Minibinder design against a hemerythrin-like domain-containing protein

Target sequence: MENIDLDSDEGLEIIYKGISFIRNFADKFHHKKEEDETFKYFNENLDILKVIRNDHVKVRGHVKAMIQAIEDKDRDALTEHLRAYSEILPEHIKKEDEILYPWMDRNLSINQIGQLLSRFNEIDEEYGEAPKNHRDFIERLENHYL

Starting binder sequence: PKSIMEEFEEIEEVLKEKYKRSFEEFEKSRSNGDGNPKVSVIFYALQLSRLRFLMSLKLLIIAFSN

The two are predicted to dock like this:
Amino acid sequence: MENIDLDSDEGLEIIYKGISFIRNFADKFHHKKEEDETFKYFNENLDILKVIRNDHVKVRGHVKAMIQAIEDKDRDALTEHLRAYSEILPEHIKKEDEILYPWMDRNLSINQIGQLLSRFNEIDEEYGEAPKNHRDFIERLENHYL
Amino acid sequence: PKSIMEEFEEIEEVLKEKYKRSFEEFEKSRSNGDGNPKVSVIFYALQLSRLRFLMSLKLLIIAFSN
Repeated sequence: MENIDLDSDEGLEIIYKGISFIRNFADKFHHKKEEDETFKYFNENLDILKVIRNDHVKVRGHVKAMIQAIEDKDRDALTEHLRAYSEILPEHIKKEDEILYPWMDRNLSINQIGQLLSRFNEIDEEYGEAPKNHRDFIERLENHYL
Repeated sequence: PKSIMEEFEEIEEVLKEKYKRSFEEFEKSRSNGDGNPKVSVIFYALQLSRLRFLMSLKLLIIAFSN
């Protein structure tokens, strides 16, 4: 396995593309499904919603910092923020799986679920070629660097 | 050993099957007029949505840390 070289054009392209996929699938599409579409059915002051939004703010901050680190060619800062992002995820996922998602299914009416699934499909249609590009990127990364 | 792509494809297929089953339960409940069904369709829809960025992050961490 080879390290990605920030000083090469190929290495920089790989890192930018990887962070771009994280922004697109997490920040642009997944958080949109949660924050813009699902949370509107509930009281915005519910503790679990505040906690999840705060986690999303933190990870969006790390993505921004990673992009800045790439522009600065600062490998230590890039590694630091990538690690910090990954350290947030296990507890964030646990809160989603154990509290937030069961709460959503339990507390939405059948009509609200239908409306929400329709909105999720519309958001998925905005992906365009991103899922294909994502698979191509993963295959390239695994074949050349892993 | 199983590649990372194969591992994520297996996870995705399991989630797709669970989503399919939960969507069928949702449709049955809607057809039967059950206003407050016990379904898991939003649960699995959001887990599927989350999987793609988790895959990207894991691969990037592994590739960059080595």

All structures and outcomes here are computational predictions, and none has been tested experimentally.

1. Applied to the starting design, p.Phe43Leu, p.Leu57Tyr and p.Ile62Val are expected to leave affinity about the same. Binder Tyr57 gains a hydrogen bond to target Ser86 but loses target Ile22, while the smaller Leu43 and Val62 give up target Asp97 and Met1, respectively. Gains and losses may balance. The starting design remains the incumbent, the best so far.

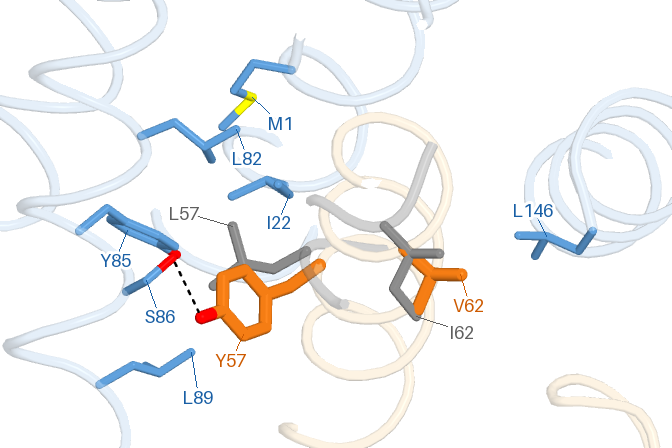
Binder p.Leu57Tyr and p.Ile62Val near target Tyr85, Ser86 and Leu146, with old side chains gray, new ones orange and target residues blue. These views use one predicted model apiece and draw its polar contacts as dashes; the text follows the consensus of the predictions, so the two can differ.

2. The substitutions p.Asp34Glu, p.Ile42Leu and p.Leu60Val are expected to reduce affinity and are dropped. Binder Ile42 lies against target Met104, Ile113, Leu116 and Leu117, with its backbone hydrogen-bonded to target Asp105. Leucine, branched differently, reaches target Phe120 but loses Ile113, Leu117 and that bond. This may outweigh binder Val60's added contacts with target Ile22 and Leu82.

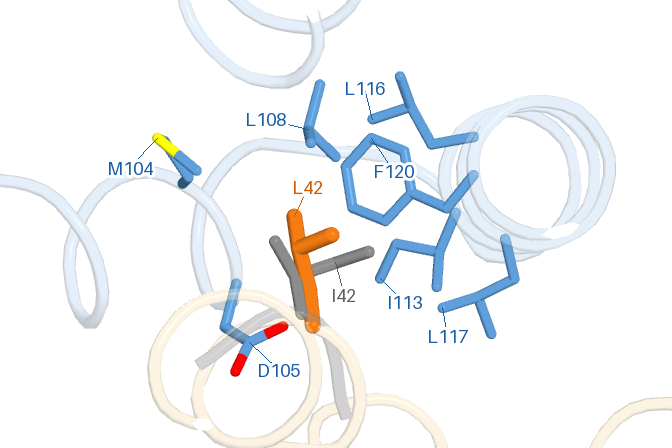
Binder p.Ile42Leu among target Met104, Asp105, Leu116 and Phe120.

3. A large reduction in affinity is expected from p.Val41Lys, p.Met55Tyr and p.Asn66Tyr, so the incumbent stays. The original residues touch target Leu117, Ile138 and Met1, respectively. Added charge or bulk may suit these nonpolar partners poorly, but the variant cannot be placed reliably, leaving the cause uncertain.

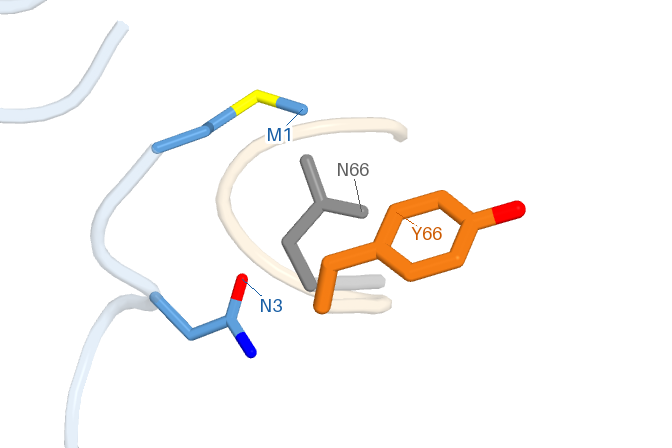
Binder p.Asn66Tyr with target Met1 and Asn3.

4. Together, p.Glu9Asn, p.Leu46Arg and p.Gln47Leu are expected to reduce affinity sharply and are discarded. In the incumbent, Glu9 forms a salt bridge with target Arg135, Gln47 hydrogen-bonds to target Asp97, and Leu46 nestles against target Tyr101 and Phe120. Removing those polar pairings while adding a charge could all be costly, though no dependable binding geometry emerges to support this.

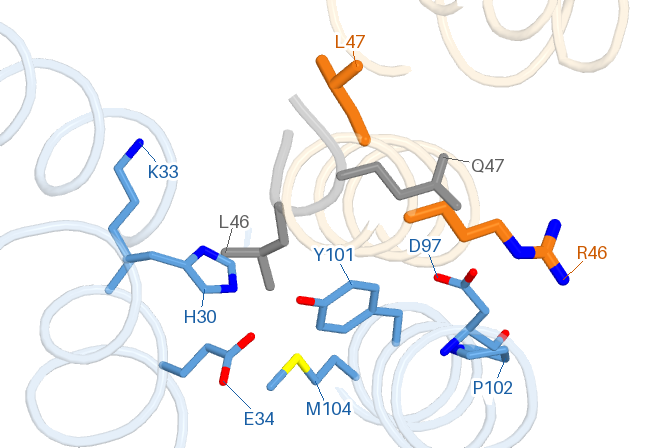
Binder p.Leu46Arg and p.Gln47Leu, overlaid on the incumbent's pose, near target Lys33, Asp97 and Tyr101.

5. With p.Phe23Arg, p.Arg30Glu and p.Ala45Arg, expected affinity barely moves, and the incumbent stands. Binder Arg45 forms a salt bridge with target Asp124 and a hydrogen bond to target Asn121, but repulsion from nearby target Lys33 may offset them. Binder positions 23 and 30 keep their target partners, Leu117 and Ile110.

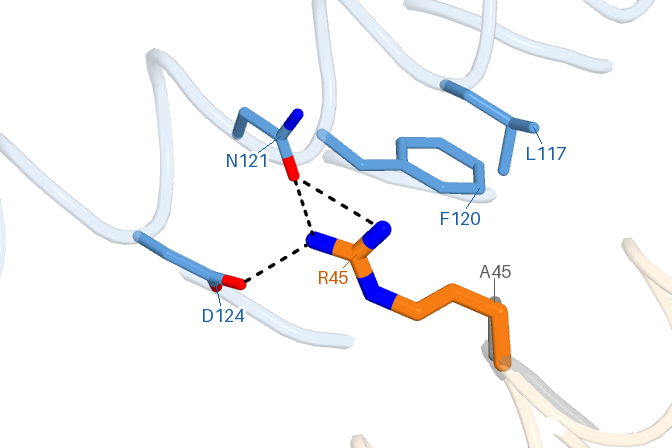
Binder p.Ala45Arg beside target Phe120, Asn121 and Asp124.

6. Combining p.Ile42Tyr, p.Phe53Tyr and p.Ile62Phe is expected to reduce affinity greatly, and none is kept. Binder Tyr42 hydrogen-bonds to the target backbone at Met104 and Asp105 but leaves target Ile113, Leu116 and Leu117. Its neighbors Val41 and Phe43 lose their backbone bonds to target Asp105. Binder positions 53 and 62 keep their partners, making position 42 the likeliest cause.

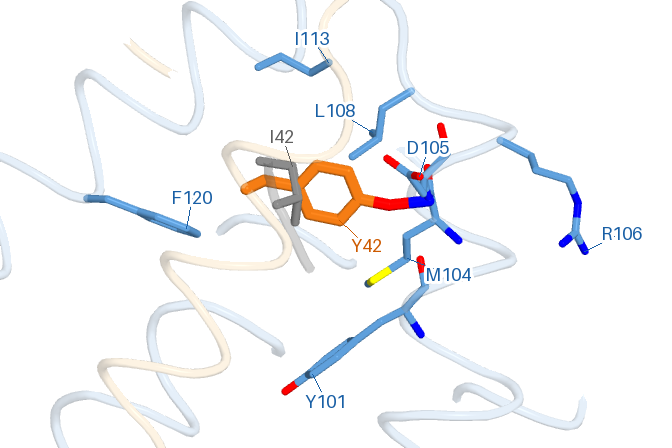
Binder p.Ile42Tyr near target Met104, Asp105 and Leu108.

7. The substitutions p.Met5Ile, p.Phe53Ala and p.Ser65Leu are expected to enhance affinity, and this variant becomes the incumbent. Near the end of the binder's second helix, Ser65 only grazes target Asn3, whereas leucine rests on target Thr79, Leu82 and Arg83. Binder Ile5 keeps target Ile138 and Glu139 but loses Arg135, and binder Ala53 keeps target Phe25 and Ala26 but loses His30. Leucine's added nonpolar surface plausibly helps, although no substitution is tested alone.

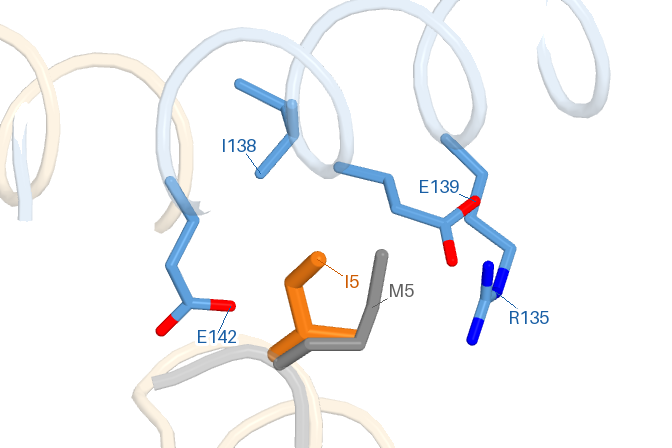
Binder p.Met5Ile beside target Ile138, Glu139 and Glu142.

8. Adding p.Arg30Glu, p.Leu46Tyr and p.Asn66Lys is expected to reduce affinity markedly, so the incumbent is retained. Binder Tyr46 hydrogen-bonds to target His30 but loses target Phe120, and binder Ile42 loses its hold on target Asp105 and Leu116. Binder Glu30 leaves target Ile110, while position 66 stays peripheral. Since Glu30 is tolerated in step 5, a poorly fitting ring at 46 seems the likelier problem.

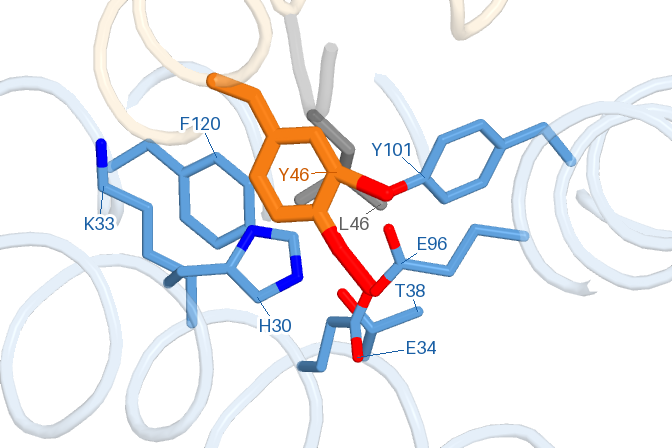
Binder p.Leu46Tyr among target His30, Lys33, Tyr101 and Phe120.

9. No appreciable change in affinity is expected from p.Ser3Ala, p.Pro37Gln and p.Phe64Ile, which are not adopted. Binder Ile64 keeps target Ile15 and Leu82 but lacks the ring's reach to target Leu6, Arg75, Leu78 and Thr79. Binder Gln37 leaves target Ile110. New contacts elsewhere, such as binder Leu60 with target Ile22, may compensate.

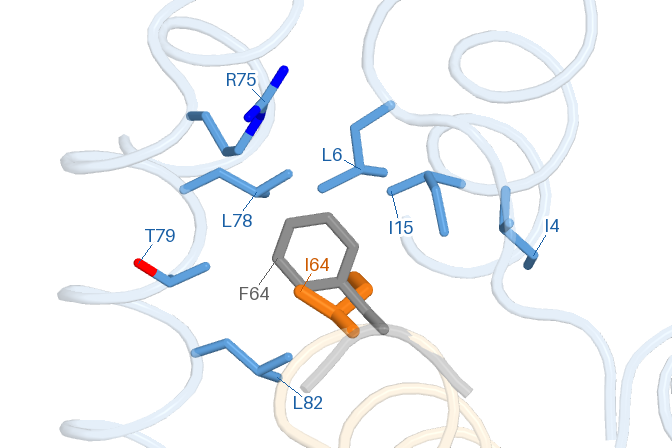
Binder p.Phe64Ile near target Leu6, Ile15, Leu78 and Leu82.

10. Together, p.Ser40Ala, p.Ile42Val and p.Gln47Tyr are expected to reduce affinity steeply and are dropped. The binder's shorter Val42 keeps target Leu116 and Leu117 but loses Ile113 and the backbone bond to Asp105. Binder Tyr47 still touches target Tyr101, without glutamine's hydrogen bond to target Asp97. Both looser packing and lost polar contacts may contribute.

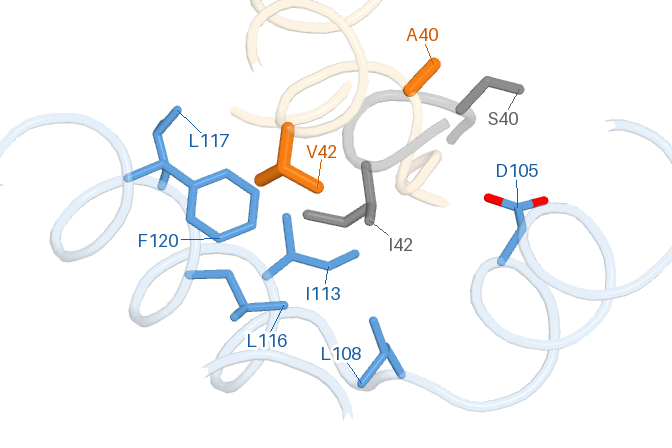
Binder p.Ile42Val and p.Ser40Ala near target Asp105, Ile113 and Leu117.

11. Combining p.Phe26Tyr, p.Phe43Ser and p.Leu59Val is expected to enhance affinity, giving a new incumbent. Binder Ser43 trades the ring's contacts with target Asp97 and Pro102 for side-chain hydrogen bonds to target Asp105 and the Tyr101 backbone. In the binder's loop, Ser40 now bonds to target Asp105 and Gly35 to the target Ile110 backbone, although binder Ile42 and Gln47 lose hydrogen bonds. Binder Tyr26 and Val59 largely keep the old contacts. A better-seated loop may explain the joint gain.

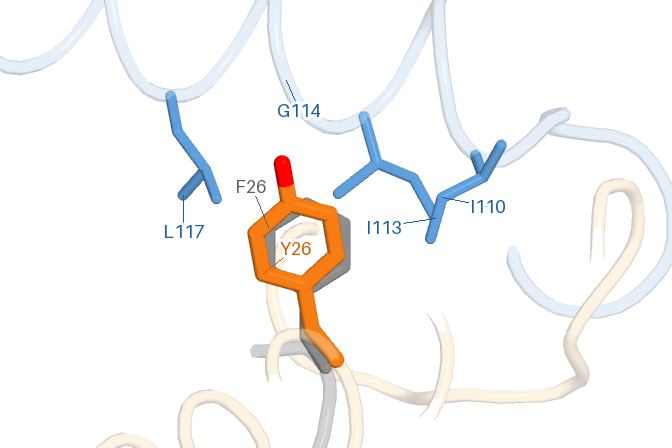
Binder p.Phe26Tyr against target Ile110, Ile113 and Leu117.

12. Affinity is expected to hold steady with p.Ser43Ala, p.Arg52Pro and p.Ile62Ala, and the incumbent stays. Binder Ala43 cannot make serine's side-chain hydrogen bonds, and Pro52 loses arginine's bonds to target Pro131 and His134. Binder Ala62 still touches target Leu146. New bonds from binder Ser3 and Ile5 to target Glu142 might compensate, but the contacts do not fully explain this tolerance.

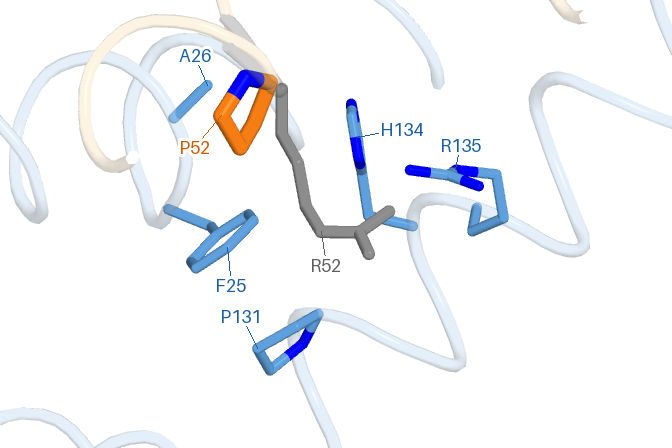
Binder p.Arg52Pro near target Phe25, Pro131 and His134.

13. The substitutions p.Gln47Val, p.Ala53Tyr and p.Asn66Ser leave predicted affinity similar and are not carried forward. Binder Tyr53 extends beyond alanine's reach to target His30 and Leu89, while binder Leu54 loses that same leucine. Binder Val47 and Ser66 preserve the earlier contacts. Extra bulk at 53 thus appears to fit without clear benefit.

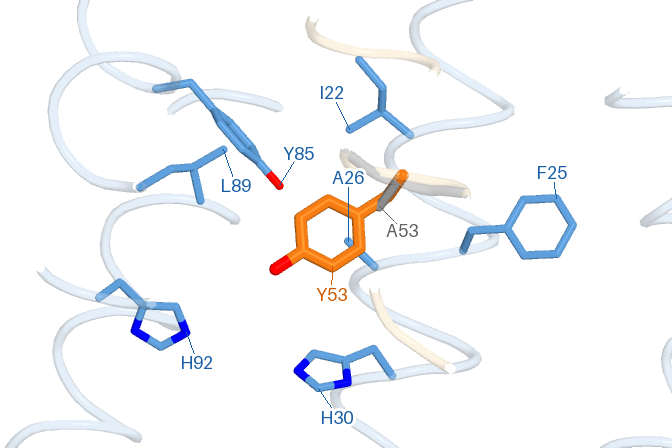
Binder p.Ala53Tyr among target Phe25, Ala26, His30 and Leu89.

14. Reduced affinity is expected from p.Ile4Val, p.Tyr26Asn and p.Ala63Phe, so the incumbent stands. On the binder's first helix, Tyr26 covers target Ile110, Ile113 and Leu117, a patch that small, polar asparagine hardly reaches. Binder Gly35 also loses its bond to target Ile110. These losses may outweigh the new contacts of binder Phe63 with target Leu141, Tyr145 and Leu146, and of binder Val4 with target Glu142.

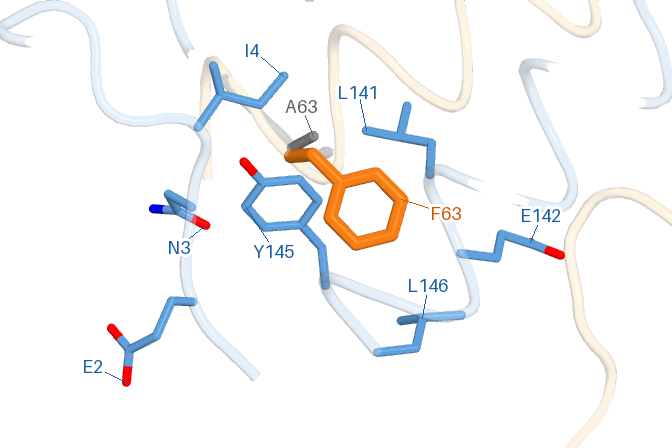
Binder p.Ala63Phe near target Ile4, Leu141, Tyr145 and Leu146.

15. With p.Ser43Arg, p.Ala63Ser and p.Phe64Leu, affinity is expected to stay level, and none is adopted. Binder Arg43 replaces serine's hydrogen bonds with a salt bridge to target Asp105, and binder Gln47 regains its bond to target Asp97. These may offset binder Ser63's lost backbone bond to target Ile4 and the smaller footprint of binder Leu64.

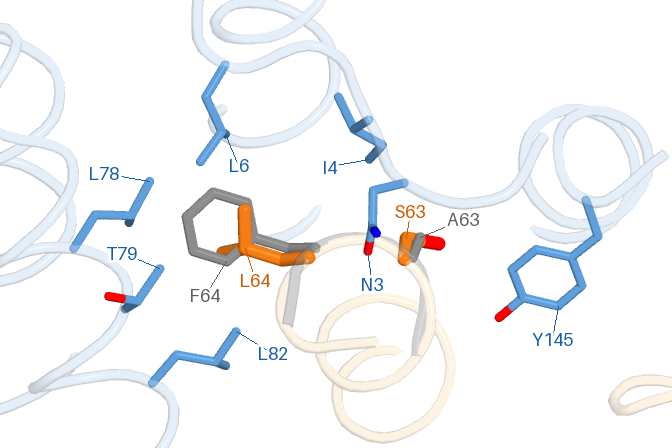
Binder p.Phe64Leu and p.Ala63Ser beside target Ile4, Leu6, Leu78 and Leu82.

16. Introducing p.Ser3Asn, p.Tyr19Phe and p.Ser56Gln is expected to make little difference to affinity, leaving the incumbent in place. The binder's longer Gln56 keeps the hydrogen bond to target His134 and reaches target Gly18, Phe21 and Phe137. However, binder Arg52 and Met55 no longer lie against that histidine, perhaps canceling the gain. Binder Asn3 meets target Glu142, and Phe19 stays on target Leu117.

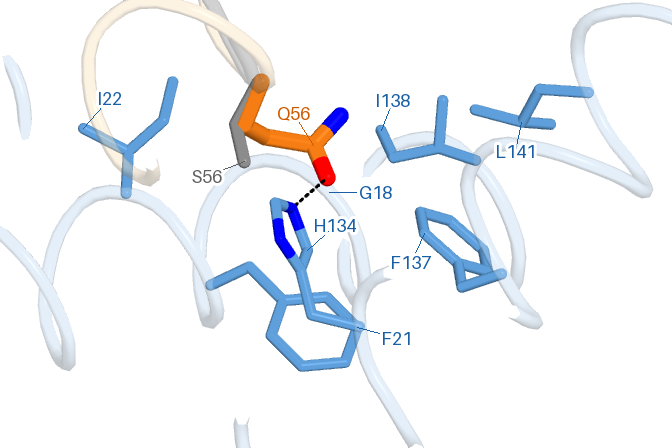
Binder p.Ser56Gln among target Phe21, Ile22, His134 and Phe137.

17. Together, p.Tyr26Leu, p.Val59Ile and p.Ala63Thr are expected to preserve affinity, and the incumbent is retained. Binder Leu26 loses target Leu117 but still covers Ile110 and Ile113, suggesting that a sizable nonpolar side chain suffices. Binder Ile59 adds target Glu142 and Thr63 adds target Tyr145 and Leu146, while binder Arg52 loses its side-chain hydrogen bonds.

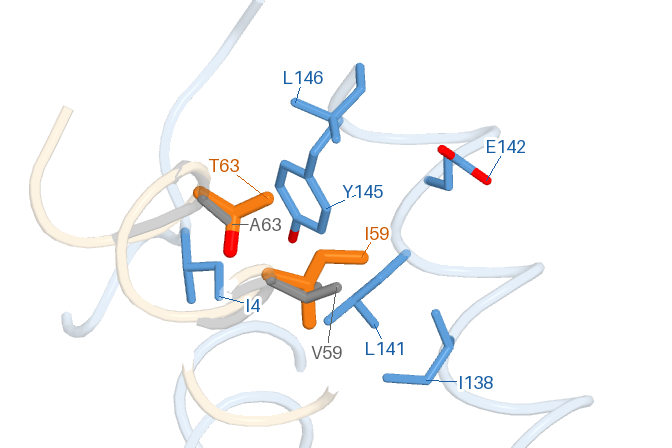
Binder p.Ala63Thr and p.Val59Ile near target Ile138, Leu141, Tyr145 and Leu146.

18. The substitutions p.Ile5His, p.Val39His and p.Ile42Trp are expected to reduce affinity and are discarded. Binder Trp42 gains target Tyr101, Met104 and a hydrogen bond to Asp105, but loses Leu117 and Phe120. Binder Gly35 and Ser43 lose bonds to the target backbone, so the large ring may unsettle this region. Binder His5 swaps contact with target Ile138 and Glu139 for bonds to Glu142, while binder position 39 remains marginal.

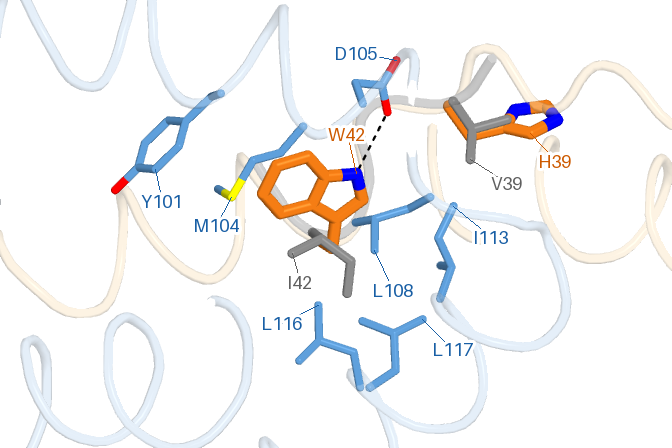
Binder p.Ile42Trp and p.Val39His near target Tyr101, Asp105 and Ile113.

19. Essentially unchanged affinity is expected from p.Glu9Lys, p.Arg52Pro and p.Ile62Lys, and the incumbent stays. Reversing the charge at binder position 9 breaks the salt bridge to target Arg135, but binder Glu12 takes it over, probably cushioning the loss. Binder Pro52 lacks arginine's side-chain bonds yet keeps a backbone bond to target His134, and binder Lys62 still touches target Leu146.

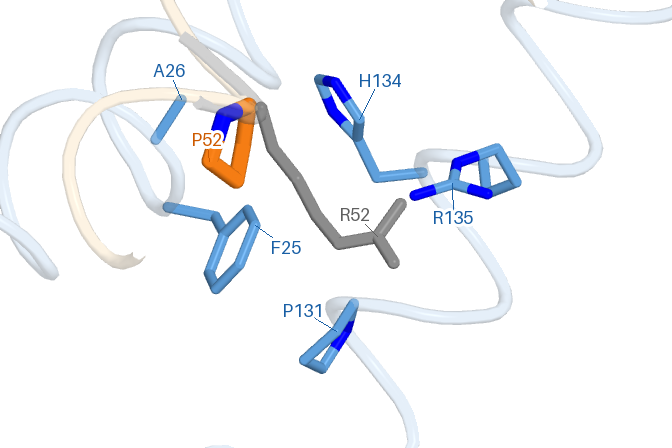
Binder p.Arg52Pro beside target Phe25, Ala26 and His134.

The best design overall comes from step 11. It carries p.Met5Ile, p.Phe26Tyr, p.Phe43Ser, p.Phe53Ala, p.Leu59Val and p.Ser65Leu, which together are expected to enhance affinity over the start, and its interface is predicted with confidence.

Final binder sequence: PKSIIEEFEEIEEVLKEKYKRSFEEYEKSRSNGDGNPKVSVISYALQLSRLRALMSLKVLIIAFLN

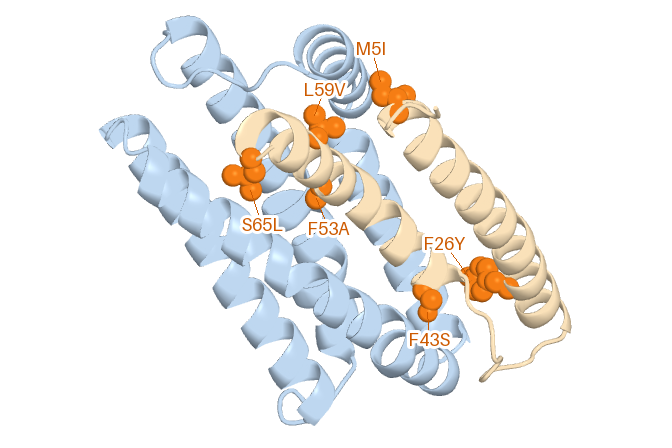
The whole final complex, with the target pale blue, the binder pale orange and side chains that differ from the start as orange spheres.

Against this target, the predictions favor a largely hydrophobic second helix, running from binder Ile42 and Leu46 through Leu57 and Leu60 to Phe64 and Leu65. A sizable hydrophobic side chain at binder position 26 supports it by covering target Ile110 and Ile113. Polar contacts complete the interface: binder Ser40 and Ser43 bond to target Asp105, and binder Arg50, which is never varied, pairs with target Glu96 and Asp97. Small residues suffice at binder positions 43, 53 and 59, position 62 is permissive, and position 64 also accepts leucine or isoleucine.

The predictions most consistently disfavor replacing binder Ile42, since variants with leucine, valine, tyrosine or tryptophan all have lower expected affinity. They also disfavor variants with arginine or tyrosine at 46, asparagine at 26, or Lys41, Tyr55 and Tyr66 combined. Because the substitutions always come in groups, each preference for a single position remains an inference.